# Side-chain chemistry of a nanobody against a bacterial cysteine synthase family protein

An alanine-rich helix gives a binder little to grip: its methyl groups are small, and much of the nearby hydrogen-bonding capacity belongs to the backbone. This was the problem posed by a site on a bacterial protein of the PLP-dependent cysteine synthase family, where acidic residues and alanines share a helix that leads through a loop into a strand.

Target sequence: MPLVTRVTDLIGRTPLFELAATSTGTRLLLKLEQFNPTGAAKIRMAREMVLDAERRGLLASGGHIIESTSGNTGLGLAVVAAERGYRFTAVVDHHACKDKLRAMRAMGAELVYVADDGDDNLATTAREDHAEAMAAARPDAYFTEQHNNDANAVGYYAVAEELLEDVERVDI

Starting nanobody (VHH): EVQLVESGGGLVQAGESLRLSCAASGSVSSNRARGWYRQPPGKQREGVAAISSGGTTLYAESVKGRFAISKANAKNTVYLQMNSLRPEDTAVYYCKVYIGGVHYWGQGTQVTVSS

Here is the predicted structure of the unmutated complex.
């Protein structure tokens, strides 16, 4: 096996596991996305959002990535930002998993906590509004806006391509 | 197509107040978040205040309690009320809007605070 020097080179090409086959020959296959770095598929879209911003000239060298997230998107962005030399700020609330927050900080992320009233929809709105304000306040900020960013979907195109390639070999 | 025009700058004495305005062209949504920056003589541009579409405000530590950012959506205008001005507040003040990953800047207005 070759030596890997970039964590993002380990994203994707996740195993396709045959769980079962029926008596009629139908196969049940699982795409094991837990094998990505961070343990989730979200790093696929996190990488693509950053690469798209670079290609479009929206994220300068040493720039500042901002996102409203306390979950797997935040972990993914933390990894990509650390690898590519960006600052990353995650805007989070009290719903955040403490282990994920700890992992983001260990990778160099800044955490900005916004208070909420316990309503999940209002908490999400408050985090996004704060992230928008931060983007307005910082000259080199790029707010990825994961829920309103076309690069999100593009990051998952490779899943479909991997499945089509492997399915042709496995004969589903 | 995106245009921002700052106004309201001038020469004032320490302790006085000044209100800056940032009017945006009609191509900028009237609710769009805006930020105020300043560039002191011989220094780099620094953030001062920002207001989001939902009304969240952020301030630099050096201006908290003295400056207030507000917006008038009907006029597509954001204001910076600057109270208790100090000589170190002397700078060119810029308005900025962030749209789709792009930062658009106004041309700036000079604020000079004399002792």
């Amino acid at each position: 096996m070759p030596l890997v020097t970039r964590v993002t080179d380990l994203i994707g090409r996740t195993p396709l596991f045959e769980l079962a086959a029926t008596s009629t020959g139908t196969r049940l296959l699982l795409k094991l996305e837990q094998f990505n770095p961070t343990g989730a598929a979200k790093i696929r879209m996190a990488r693509e959002m950053v690469l798209d911003a670079e290609r479009r000239g929206l994220l300068a060298s040493g720039g500042h990535i901002i996102e409203s997230t306390s979950g797997n998107t935040g972990l993914g962005l933390a990894v990509v930002a650390a690898e590519r030399g960006y600052r990353f700020t995650a805007v989070v609330d009290h719903h955040a998993c403490k282990d994920k927050l700890r992992a983001m900080r260990a990778m160099g992320a800044e955490l900005v906590y916004v208070a909420d009233d316990g309503d999940d929809n209002l908490a999400t709105t408050a985090r996004e509004d704060h992230a928008e304000a931060m983007a307005a306040a910082r000259p080199d900020a790029y707010f990825t806006e994961q829920h309103n960013n076309d690069a999100n979907a593009v990051g998952y195109y490779a899943v479909a391509e991997e499945l089509l390639e492997d399915v042709e070999r496995v004969d589903i | 197509e995106v245009q921002l025009v700052e106004s309201g700058g001038g020469l004032v004495q320490a302790g006085e107040s000044l209100r800056l305005s940032c009017a945006a062209s009609g191509s900028v949504s009237s609710n769009r978040a805006r930020g105020w920056y300043r560039q002191p003589p011989g220094k780099q541009r620094e953030g001062v205040a920002a207001i989001s579409s939902g009304g969240t405000t952020l301030y630099a530590e050096s201006v908290k309690g003295r400056f207030a950012i507000s917006k008038a959506n009907a006029k597509n205008t954001v204001y910076l009320q600057m109270n208790s001005l100090r000589p170190e507040d002397t700078a060119v003040y810029y308005c900025k809007v962030y749209i789709g990953g792009v930062h658009y800047w106004g041309q700036g207005t000079q604020v000079t605070v004399s002792s």

All structures here were modelled, and every effect on binding was judged by computation from the predicted interface, without measurement. Numbering runs sequentially along each chain, not by an antibody scheme.

In the starting model, the binder's CDR2 hydrogen-bonded to target Asp129 and Glu132. Binder Tyr37, Lys96, Tyr98 and His103 bonded to the target backbone between Ala135 and Phe143. Both chains had a Leu58. Each mutant was made from the incumbent, the best design so far, and compared with it.

## 1. R34P + G54S + L58V + Y98Q

This mutant came out far behind the starting design in the prediction, and could not be placed reliably on the target. Gln98 removed a ring that had rested against target Ala135, Tyr142 and Phe143, while Pro34 may have strained the binder's backbone. Neither effect was isolated.

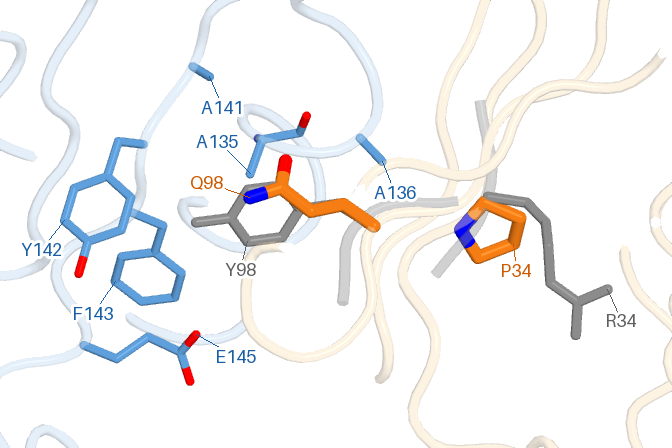
Y98Q and R34P, laid onto the earlier pose near target Ala135, Ala136, Tyr142 and Phe143, with old side chains gray, new ones orange and target residues blue. Here and below, any dashes link polar atoms that lie close in one sampled model; the description keeps to bonds found in a majority of the models.

## 2. G54R + G55H + G101F + H103N

These substitutions were predicted to diminish binding. In CDR3, Phe101 reached target Tyr142, Glu145, Asn148 and Asn149, and in CDR2, Arg54 kept the backbone bond to Asp129. Asn103, however, lost the histidine's bonds to the backbone of target Pro139 and Ala141. The added surface apparently did not compensate.

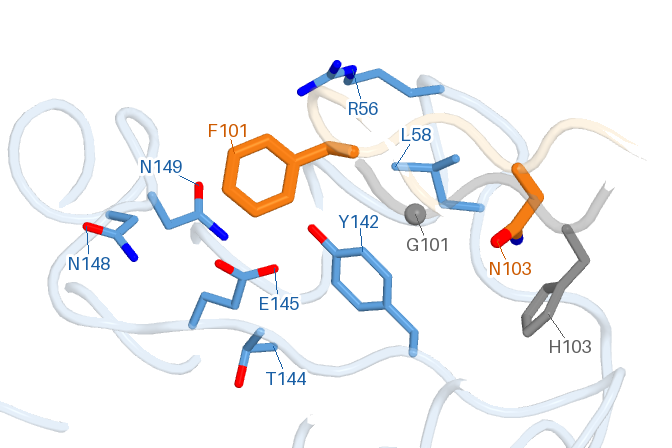
G101F and H103N near target Tyr142, Glu145, Asn148 and Asn149.

## 3. Y98V + V102I + H103V

The mutant came out behind in the prediction. None of the new CDR3 residues held a lasting contact, and binder Tyr37 and Lys96 also lost backbone bonds to the target. Valine is short and has no polar group, so it probably could replace neither the reach nor the bonding of tyrosine and histidine.

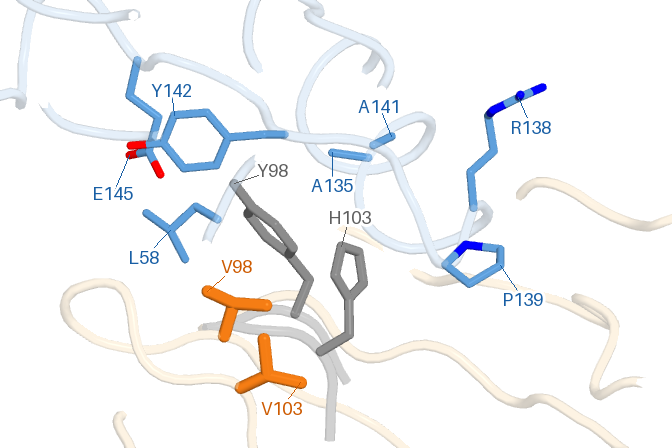
Y98V and H103V near target Ala135, Pro139, Ala141 and Tyr142.

## 4. S52T + I99L + G100R + H103Q

This combination was predicted to be very harmful, and no dependable binding geometry emerged. Thr52 added a branch where serine had fitted against target Asp129 and Ala133, and Gln103 removed the ring lying on target Pro139. Either might have contributed.

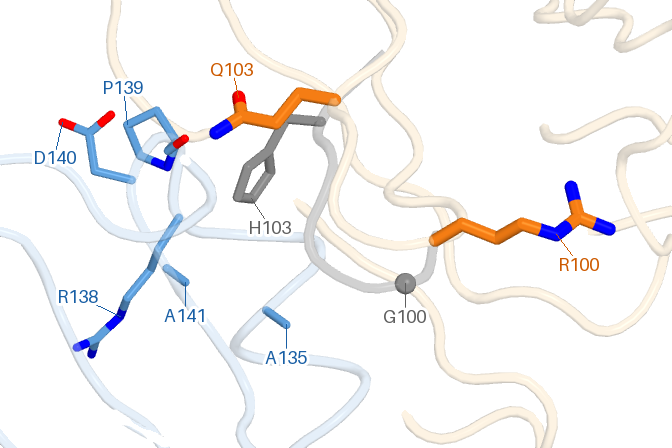
H103Q and G100R, laid onto the earlier pose near target Arg138, Pro139 and Ala141.

## 5. R34W + S53K + L58M + H103L

The prediction put this mutant behind. In CDR2, Lys53 formed salt bridges with target Glu132 and Glu145, and Met58 extended to His130. Yet Leu103 disengaged, and binder Tyr98 lost its bond to target Phe143. Complementary charge seemed insufficient to offset a loosened CDR3.

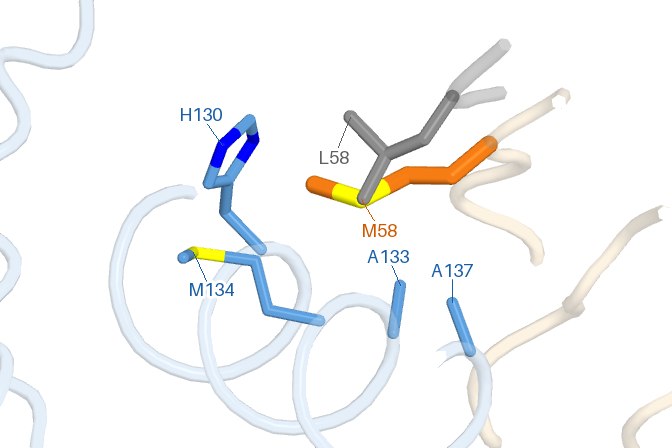
L58M near target His130, Ala133 and Met134.

## 6. Y98W + G100Y + H103K

These CDR3 changes were predicted to diminish binding sharply. Trp98 lay against target Tyr142, Phe143 and Glu145, but lacked the tyrosine's bond to the Phe143 backbone. Lys103 bonded to target Pro139 while losing Ala141, and binder Lys96 withdrew from Ala136. The larger residues may have displaced the loop.

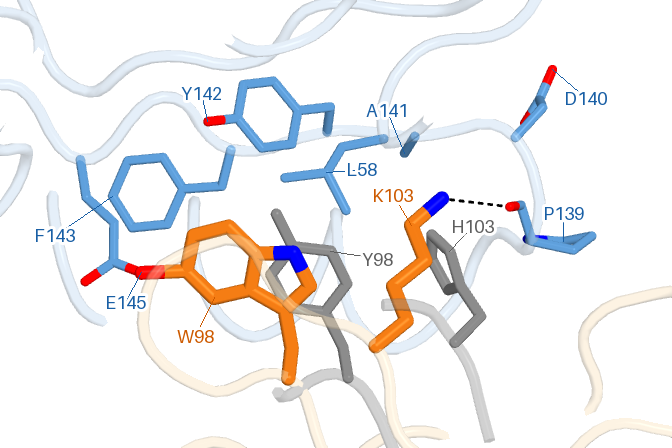
Y98W and H103K near target Pro139, Ala141, Tyr142 and Phe143.

## 7. S52H + S53K + Y98W

Here the mutant fell far behind in the prediction, with its position on the target unresolved. Both serines had hydrogen-bonded to the target's acidic residues, Asp129 and Glu132. His52 may have crowded that helix, although the accompanying loss of Tyr98 offered another explanation.

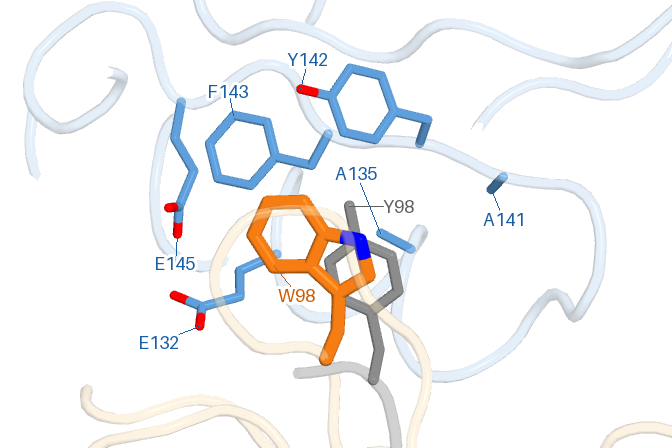
Y98W near target Ala135, Tyr142 and Phe143.

## 8. G35D + S52G + S53N + Y98G

The set was predicted to be strongly harmful and gave no trustworthy pose. Gly98 stripped away both ring and hydroxyl. Asp35 put a charge where the binder's glycine had just grazed target Ala136, a methyl group that could not neutralize it.

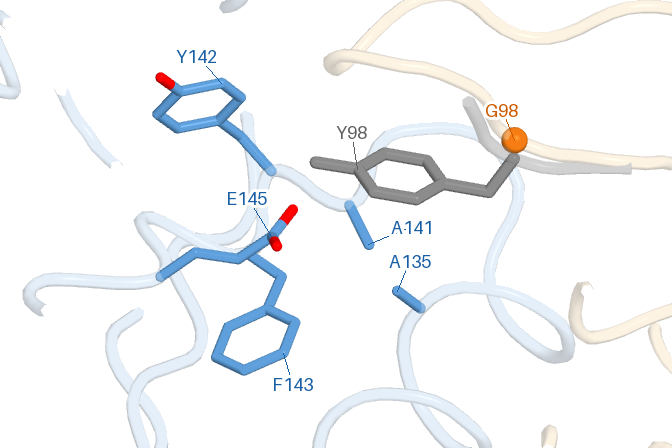
Y98G, laid onto the earlier pose near target Ala135, Tyr142 and Phe143.

## 9. R32K + T57I + V102R

This mutant came out ahead in the prediction and became the incumbent, carrying all three substitutions forward. Binder Val102 had only brushed target Leu58; Arg102 packed against it and bonded to the backbone of target Arg56. Arginine's long aliphatic stem and polar tip plausibly suited that pairing. Lys32 and Ile57 made no persistent contacts, but indirect contributions could not be excluded. Binder Tyr98 shifted from target Tyr142 toward Ala136, and His103 lost its bond to Pro139.

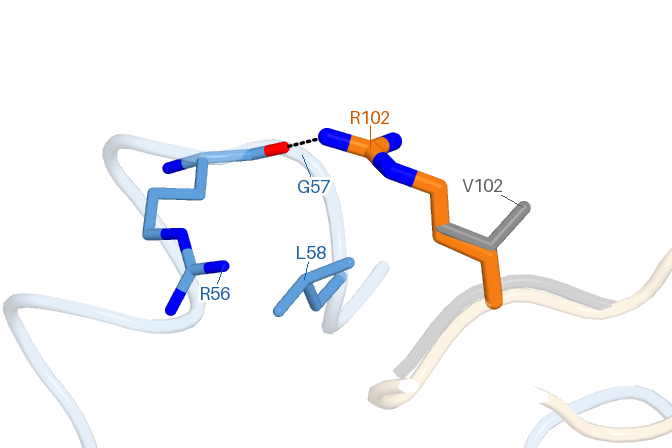
V102R near target Arg56, Gly57 and Leu58.

## 10. R34M + L58F + K96Y + G101W

Against the new incumbent, these changes were predicted to be harmful. Binder Trp101 spread across target Arg56, Leu58, Tyr142 and Asn149, bonding to Phe143 and Glu145. Meanwhile Tyr96 lost the lysine's bond to target Ala135, Phe58 lost Ala133, and Tyr98 and His103 gave up their bonds to the target strand. The new contacts seemed to come at the expense of established ones.

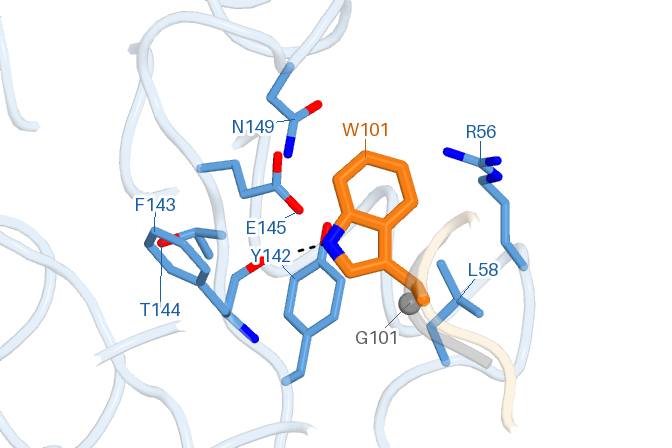
G101W near target Arg56, Leu58, Tyr142, Phe143 and Glu145.

## 11. S52A + S53K + L58K + R102S

A large drop in binding was predicted. Binder Ala52 retained its packing on the helix but could not hydrogen-bond to target Asp129, and Lys53 made no salt bridge. Lys58 lost target Met134, while Ser102 surrendered the Arg56 bond and scarcely reached target Leu58. Weaker nonpolar packing at both places was a plausible cause.

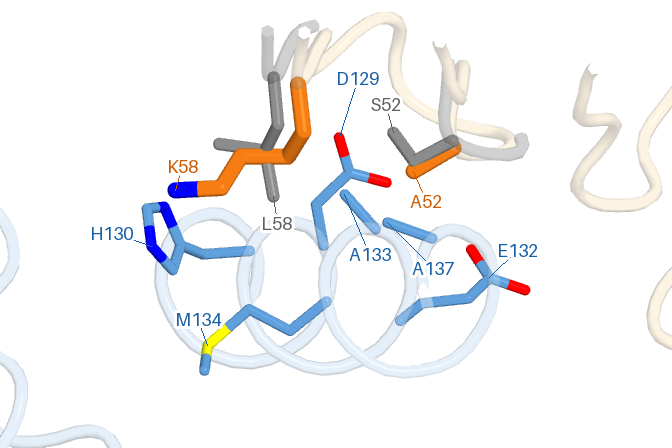
S52A and L58K near target Asp129, Glu132, Ala133 and Met134.

## 12. N31I + R34Y + S52A + S53I

These substitutions were predicted to boost binding, and all four passed into the next incumbent. Binder Ala52 sat against target Asp129, Glu132 and Ala133, while Ile53 gave up the bonds to Glu132. Elsewhere, the binder's Gly55 backbone gained a bond to Asp129, Lys32 packed against Glu132, and Tyr37 against Ala136.

CDR2 may have settled more snugly, but Ile31 and Tyr34 had little or no target contact, and the gain could not be assigned to one substitution. S52A had also appeared in mutant 11, so its value could not be read from either result alone.

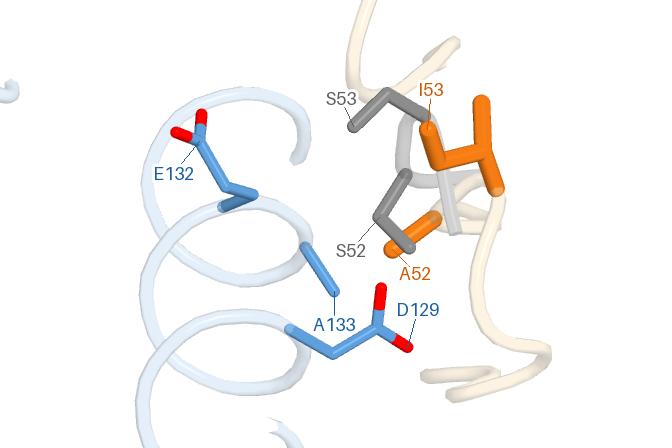
S52A and S53I near target Asp129, Glu132 and Ala133.

## 13. Y34L + L58W + Y98T

The mutant trailed this incumbent in the prediction. Binder Trp58 exchanged target Ala133 and Met134 for Ala137, and Thr98 lost steady contact altogether. Threonine retains a hydroxyl, but presumably held it too close to the main chain to reach target Phe143.

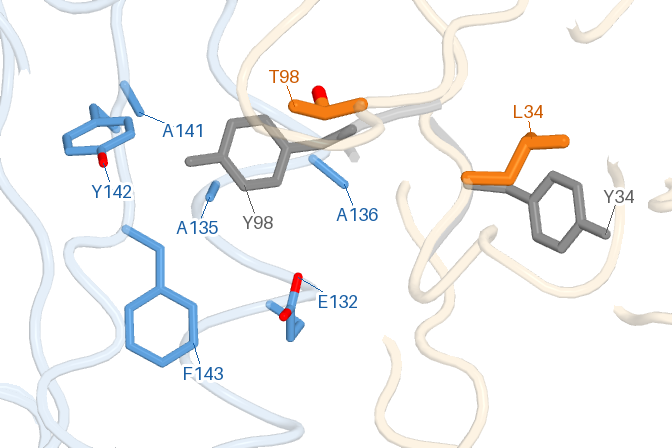
Y98T and Y34L near target Ala135, Ala136 and Phe143.

## 14. G54S + T56I + K96R + R102N

Binding was predicted to diminish greatly, and the model found no convincing arrangement. Ile56 removed a hydroxyl that had bonded to target Asp129. Arg96 preserved the charge, but its flat guanidinium may have fitted poorly where lysine's compact tip had met the backbone of target Ala135, Ala136 and Arg138.

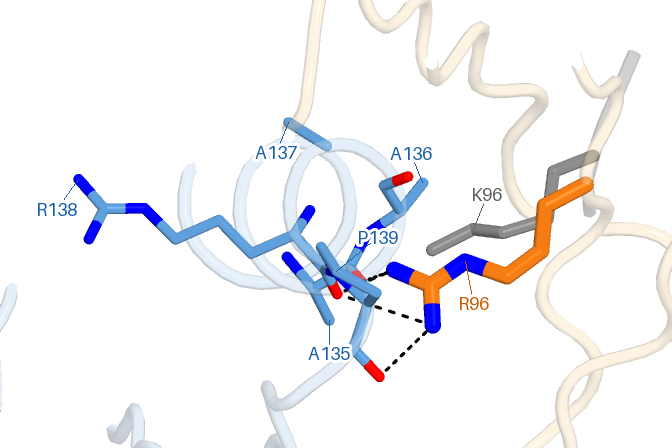
K96R near target Ala135, Ala136, Ala137 and Arg138.

## 15. G35D + A50P + Y98F

This mutant came out well behind in the prediction. Binder Phe98 still touched target Ala135 and Ala136 but lost Phe143, consistent with a role for the missing hydroxyl. Pro50 and Tyr37 both lost contact with Ala136, beside which Asp35 now lay, so the hydroxyl was not tested alone.

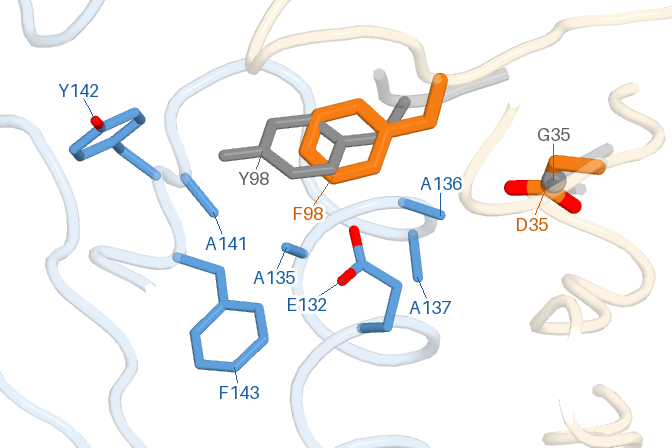
Y98F and G35D near target Ala135, Ala136, Ala137 and Phe143.

## 16. G35R + A52D + Y98E + G101R

These charged substitutions were predicted to be severely harmful, leaving the pose uncertain. Binder Asp52 would have faced target Asp129 and Glu132, inviting repulsion. Arg35 probably lacked room beside target Ala136, and Glu98 removed the aromatic surface.

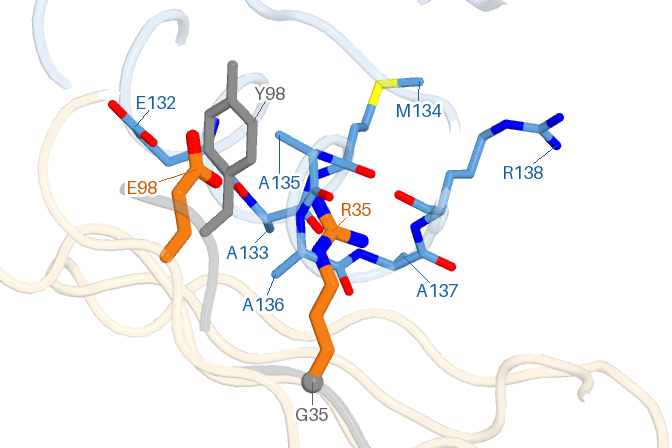
Y98E and G35R, laid onto the earlier pose near target Glu132, Ala135 and Ala136.

## 17. Y34R + G35L + A50Y + H103L

The prediction placed this mutant far behind, without a reliable complex. Binder Gly35 and Ala50 had faced the end of the alanine-rich helix, where leucine and tyrosine would likely hold the chains apart. Leu103 also lacked the means to bond to the target backbone.

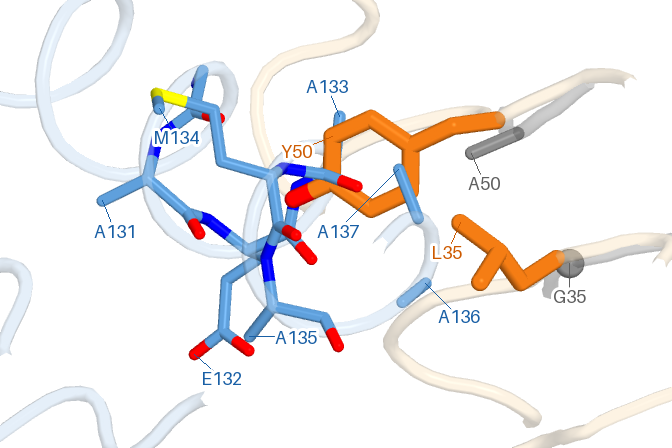
A50Y and G35L, laid onto the earlier pose near target Ala133, Ala136 and Ala137.

## 18. Y34I + A52N + Y98I + R102M

This set was predicted to diminish binding. Binder Asn52 bonded to target Asp129 and Glu132, but the backbone bonds from Gly54, Gly55 and Thr56 to Asp129 disappeared, suggesting that the amide disturbed the turn. Ile98 lost target Phe143, whereas Met102 preserved the contact with target Leu58.

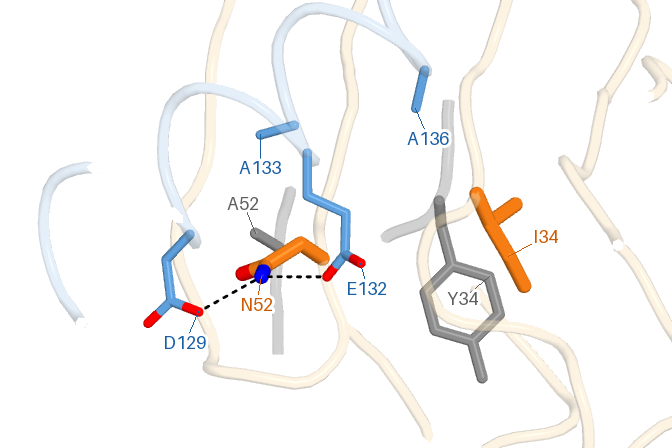
A52N and Y34I near target Asp129, Glu132, Ala133 and Ala136.

## The resulting design

Mutant 12 was the best overall, combining N31I + R32K + R34Y + S52A + S53I + T57I + V102R. It came out far ahead of the starting nanobody in the prediction, with a confidently modelled interface.

Final sequence: EVQLVESGGGLVQAGESLRLSCAASGSVSSIKAYGWYRQPPGKQREGVAAIAIGGTILYAESVKGRFAISKANAKNTVYLQMNSLRPEDTAVYYCKVYIGGRHYWGQGTQVTVSS

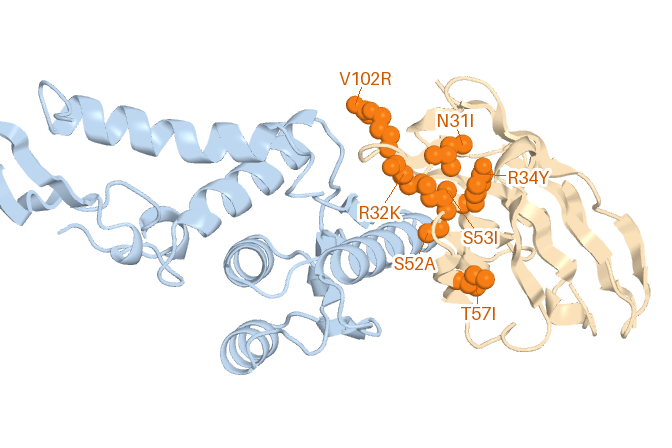
The final complex, with the target pale blue, the binder pale orange and side chains that differ from the start as orange spheres.

## What the target asked of a binder

Because substitutions always came in groups, preferences at single positions remained inferences. The predictions favored hydrogen bonds to the target's exposed backbone from binder Tyr37, Lys96, Tyr98 and His103, with Trp105 resting on target Pro139. Tyr98 supplied both a ring and a hydroxyl at the required distance, and every mutant replacing it, Lys96 or His103 fell behind.

Along the helix, the predictions favored small binder residues: Ala33, Gly35, Ala50, and alanine or serine at 52. The Gly54–Gly55–Thr56 turn bonded to target Asp129, and binder Leu58 covered Ala133 and Met134. At binder position 102, a long side chain reached target Leu58; arginine was retained, although its bond to Arg56 did not persist in the final model.

The predictions disfavored bulk or charge facing the target's alanines, and new aromatic contacts or salt bridges gained at the cost of existing backbone hydrogen bonds.